Q: What are we starting from?

A: A nanobody and its target, a DUF4376 domain-containing protein. All structures and binding outcomes here are computed, not measured.

Q: Here is the target: MPSLSKHDPLAIMPATAENITKVADVMQSMLITSKGSLRYTAEDERRMNAILRTLTPGDSTSTTAWKMADNSFVTLTFEELRDLMTEADSLAGPRIVSVFSRAQMLKGKLEAGERVTMRDIASEAWS

And the starting binder: QVQLQESGGGLVQPGGSLRLSCAASGTLSLTGELGWYRQAPGKERELVASILPANITAYAESVEGRFTISRDNVKNTLYLQMNSLKPEDTAMYYCRDKKSGSWGQGTQVTVSS

How do they fit together?

A: Numbering sequentially along each chain, the binder's CDR1 lies against target M27, M30 and A69 to N71, with binder E33 forming a salt bridge to target R119. CDR2 covers a largely hydrophobic helical surface including target L10, V23 and M118. The framework holds the target's N-terminal stretch, P2 to S5.

Q: Does Y59→F weaken the binder's hold?

A: No, the predicted hold is about the same. Either ring only grazes target P9 and M13, so the hydroxyl seems dispensable. The start remains the working design.

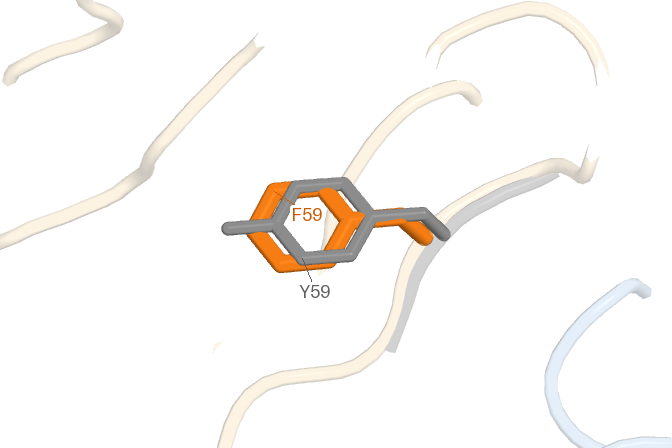
Y59→F, with no target residue near enough to draw; close-ups show old side chains gray, new ones orange and target residues blue. Here and below, any dashes link polar atoms that lie close in one sampled model; a bond that most other predictions lack is treated as absent in the text.

Q: Does G32→P make the association less stable?

A: Yes, modelled stability falls, so glycine stays. Its light touch on target S123 goes, as do binder T31's backbone hydrogen bond to S123 and the packing of binder S50 and L52 on target L10. Proline may restrict a CDR1 backbone that needs glycine's freedom.

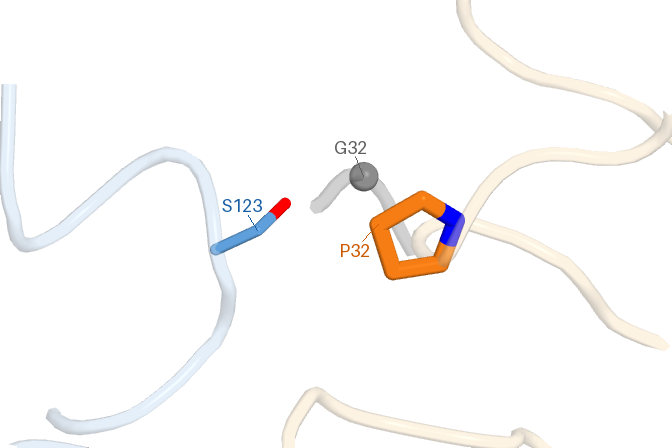
G32→P beside target S123.

Q: Does T31→I + I56→F + T57→K bind better or worse than the working design?

A: Worse, by prediction, and the set is dropped. Binder I31 keeps threonine's contacts and F56 adds target K22 and V23, but binder S50, P53 and A58 lose packing on target L10, V26 and M13, respectively. No single change can be blamed.

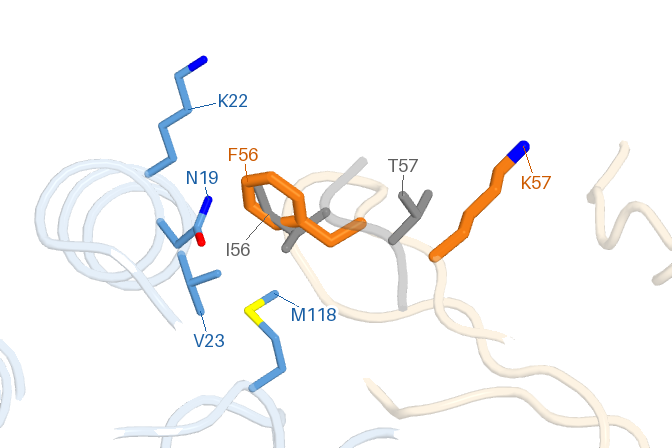
I56→F and T57→K with target N19, K22, V23 and M118.

Q: Would L30→F + Y59→W compromise the hold?

A: Unlikely; it is predicted to tighten, and this becomes the working design. In CDR2, tryptophan packs against target M13, which tyrosine only brushed, and a broad ring suits methionine's flexible, nonpolar chain. In CDR1, F30 gives up leucine's contact with target A69 and skims V26. The pair shares the credit.

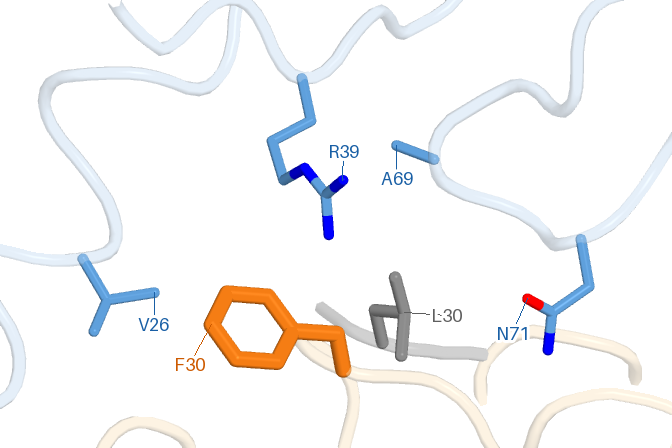
L30→F with target V26, R39, A69 and N71.

Q: What is K99→E likely to do to binding?

A: Enhance it, the prediction says, so it is carried forward. This CDR3 lysine grazes target M30 and D70, whereas glutamate has no steady contact, and binder P53 loses target V26. The contacts don't explain the gain.

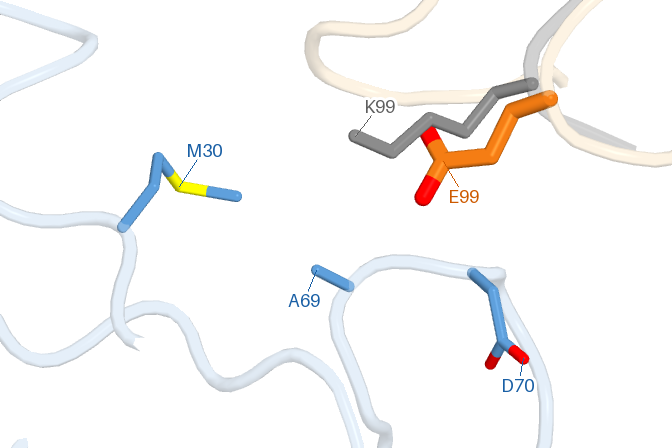
K99→E with target M30, A69 and D70.

Q: Does F30→S loosen the grip?

A: No, the computed grip is much the same. The ring's packing on target M30 in the working design is traded for a hydrogen bond to target A69's backbone, which may compensate. F30 stays.

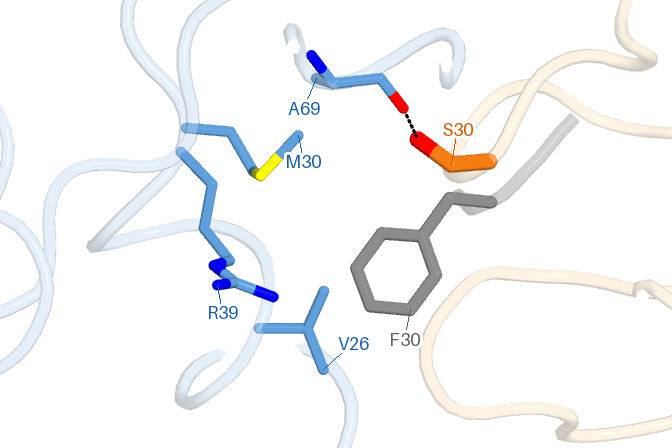
F30→S with target V26, M30, R39 and A69.

Q: Does D97→E destabilize the complex?

A: No, predicted stability is about level. Neither acid makes steady contact with the target from this CDR3 position, and D97 is kept.

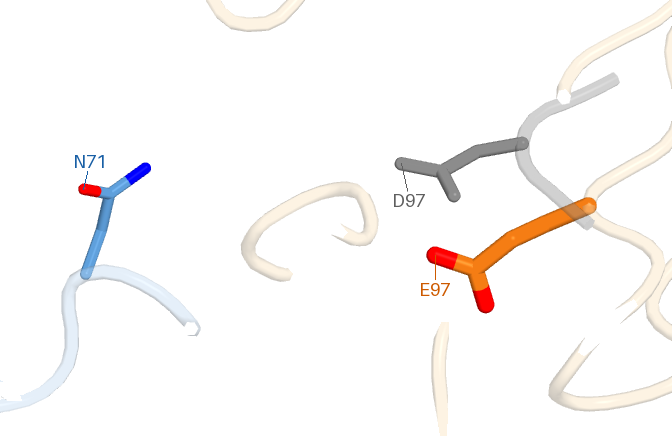
D97→E near target N71.

Q: Is L28→E + L52→Y + I56→K a better or worse binder?

A: Far worse in prediction, with no reliable pose, so it is discarded. Binder L28 has no steady contact, but L52 sits against target L10, M118 and A122, and I56 against N19, K22, V23 and M118. Tyrosine may crowd the first site, and lysine may be repelled by target K22, though neither is isolated.

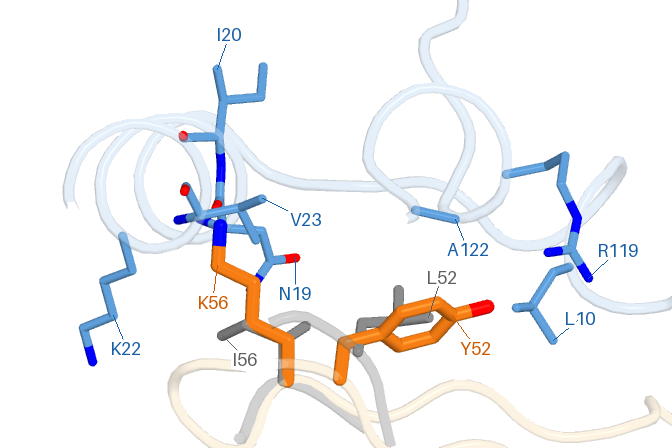
L52→Y and I56→K overlaid on the earlier pose, with target L10, N19, K22, V23 and A122.

Q: Would S50→G + L52→K + K98→E undermine the hold?

A: Yes, severely, by prediction: no trustworthy pose emerges, and the working design stands. Glutamate would remove a like-charge pairing with target R119, but glycine removes a side chain from target L10, and lysine brings charge into leucine's hydrophobic site. That charge is a plausible culprit.

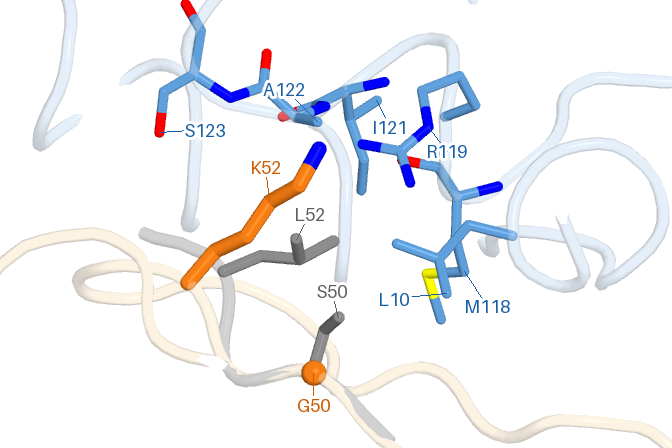
L52→K and S50→G overlaid on the earlier pose, with target L10, M118, R119 and A122.

Q: What should we expect from F30→L + I56→F + W59→Y?

A: Much weaker predicted binding, so the candidate is rejected. Binder L30 turns to target A69 and N71, Y59 loses the packing on M13, and F56 meets the same residues as isoleucine. Binder A58 and A60 also lose target M118 and P9. This undoes an earlier favorable pair, though F56 may contribute too.

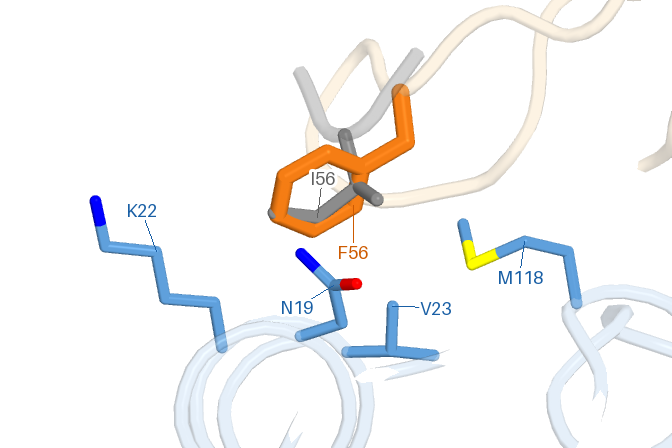
I56→F with target N19, K22, V23 and M118.

Q: Does T27→P + I56→T + T57→S reduce the hold?

A: No, the modelled hold becomes firmer, making this the working design. Binder P27 keeps the packing on target N71, S57 still brushes M13 and M118, and F30 gains V26. The smaller T56 only grazes target N19, V23 and M118, so close packing there seems unnecessary. Proline might steady CDR1, but the credit can't be divided.

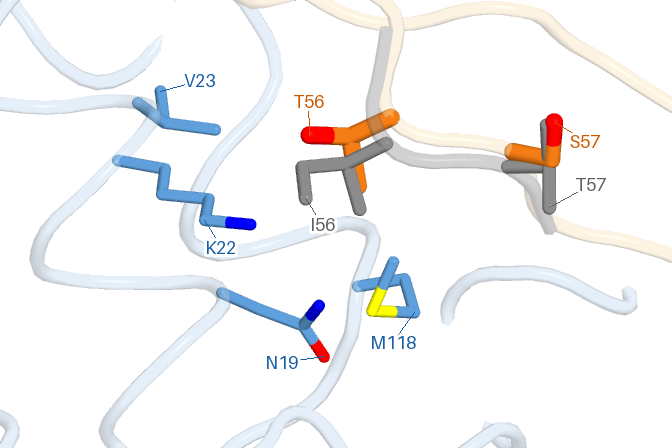
I56→T and T57→S with target N19, K22, V23 and M118.

Q: Does S50→G on its own make the association less stable?

A: No, computed stability hardly moves, and serine stays. Its contact with target L10 disappears at no evident cost, which points suspicion for the earlier collapse toward L52→K or K98→E.

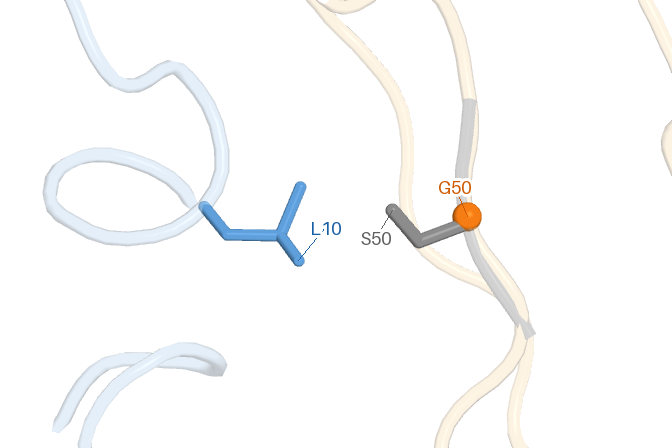
S50→G beside target L10.

Q: Is S57→T better or worse?

A: Neither; predicted binding is similar, and S57 remains. Both residues just skim target M13 and M118, suggesting that positions 27 and 56 account for the preceding gain.

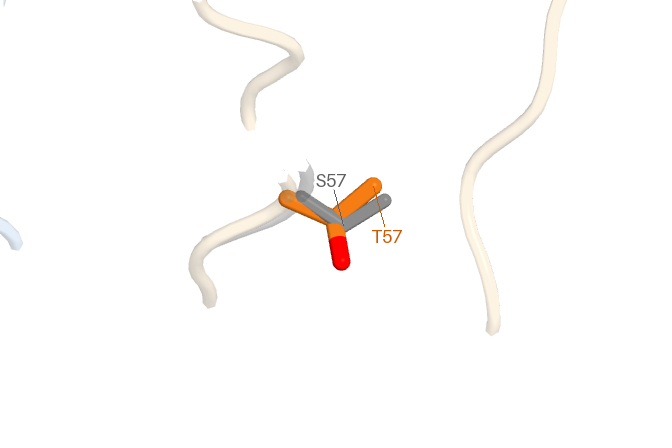
S57→T, with no target residue near enough to draw.

Q: Would W59→N compromise the hold?

A: Yes, the predicted loss is large, so tryptophan stays. Asparagine merely brushes target P9 and M13, and binder L52 and A58 both lose target L10. The big ring probably covers M13 while supporting the neighboring CDR2 packing.

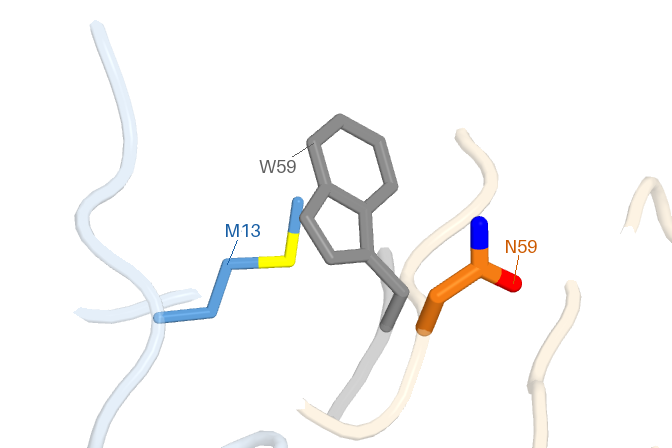
W59→N beside target M13.

Q: What is S50→Y + P53→I likely to do?

A: Diminish predicted binding sharply, so neither is kept. Binder Y50 still meets target L10, and I53 adds V26 to proline's V23, M27 and S123. But binder T31 loses target M27 and its hydrogen bond to S123, while E33 trades the R119 salt bridge for hydrogen bonds to S123. The added bulk seems to displace CDR1.

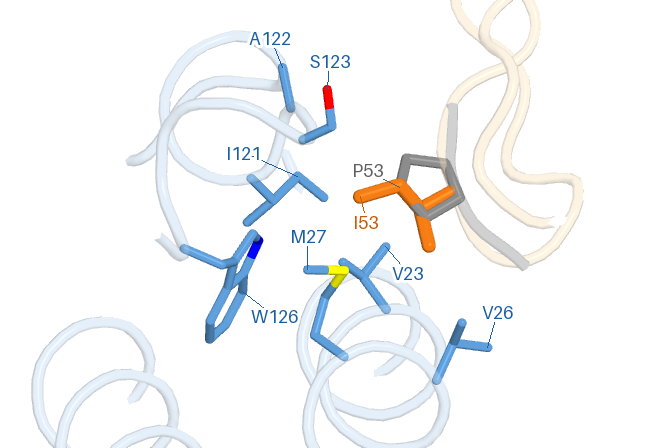
P53→I with target V23, V26, M27 and S123.

Q: Does P53→Y weaken the grip?

A: Yes, greatly, in the model, and proline remains. Tyrosine swaps target V23 for V26, while binder F30 loses target V26 and R39, and T31 loses M27. Compact proline probably fits this helical surface while leaving room for CDR1.

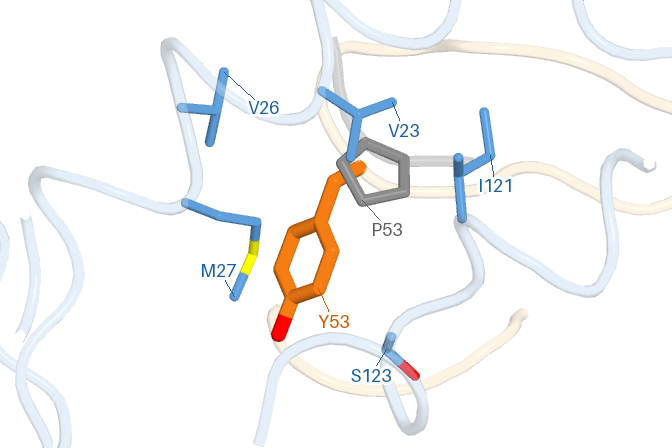
P53→Y with target V23, V26, M27 and S123.

Q: Does S57→K destabilize the association?

A: No, stability is expected to be about the same, so S57 stays. Lysine grazes target M13 and M118 just as serine does, suggesting a position peripheral enough to accept charge.

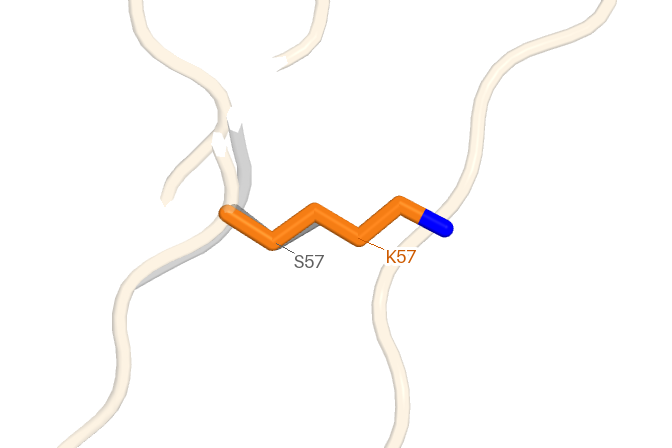
S57→K, with no target residue near enough to draw.

Q: Does L28→Y + L52→P + A58→G bind better or worse?

A: Far worse, as predicted, with no dependable pose, so it is set aside. In the working design, binder L28's backbone hydrogen-bonds to target N71, and L52 and A58 both pack on target L10 and M118. Proline and glycine would strip away nonpolar surface and could distort CDR2, though their effects aren't separated.

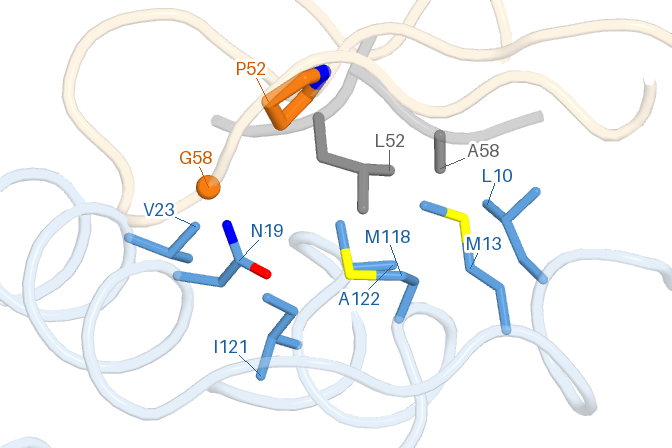
L52→P and A58→G overlaid on the earlier pose, with target L10, M13, M118 and A122.

Q: Which design is best overall?

A: The one carrying T27→P + L30→F + I56→T + T57→S + Y59→W + K99→E. Its modelled interface is confident, and its predicted binding is far better than the start's.

Its sequence is: QVQLQESGGGLVQPGGSLRLSCAASGPLSFTGELGWYRQAPGKERELVASILPANTSAWAESVEGRFTISRDNVKNTLYLQMNSLKPEDTAMYYCRDKESGSWGQGTQVTVSS

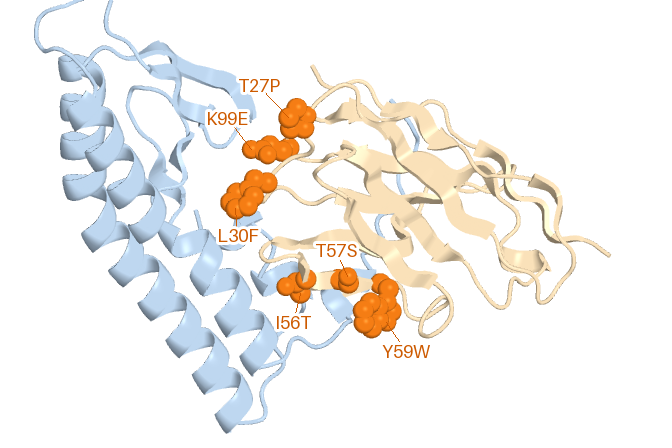
The final complex, target pale blue and binder pale orange, with side chains that differ from the start as orange spheres.

Q: What does this target want from a binder?

A: The predictions favor a snug, nonpolar CDR2: a large aromatic at 59, preferably tryptophan, on target M13, compact P53 against target V23 and M27, and L52 with A58 over target L10 and M118. Every candidate replacing L52 loses its pose, though always alongside other changes. Binder position 56 does well with modest threonine, 57 is tolerant, and 50 can be serine or glycine.

In CDR1, they favor keeping G32, T31's backbone hydrogen bond to target S123 and E33's salt bridge to target R119. Proline suits binder position 27, while 30 accepts either a packing ring or a hydrogen-bonding serine. In CDR3, glutamate is preferred to lysine at 99, for unclear reasons. Framework Y37, E44, R45 and W103 hold the target's N-terminal stretch, though no candidate tests them.

The predictions argue against proline at binder position 32, bulk at 53 and a small polar residue at 59, and more tentatively against phenylalanine at 56. Above all, they discourage gaining a local contact at the cost of the neighboring packing.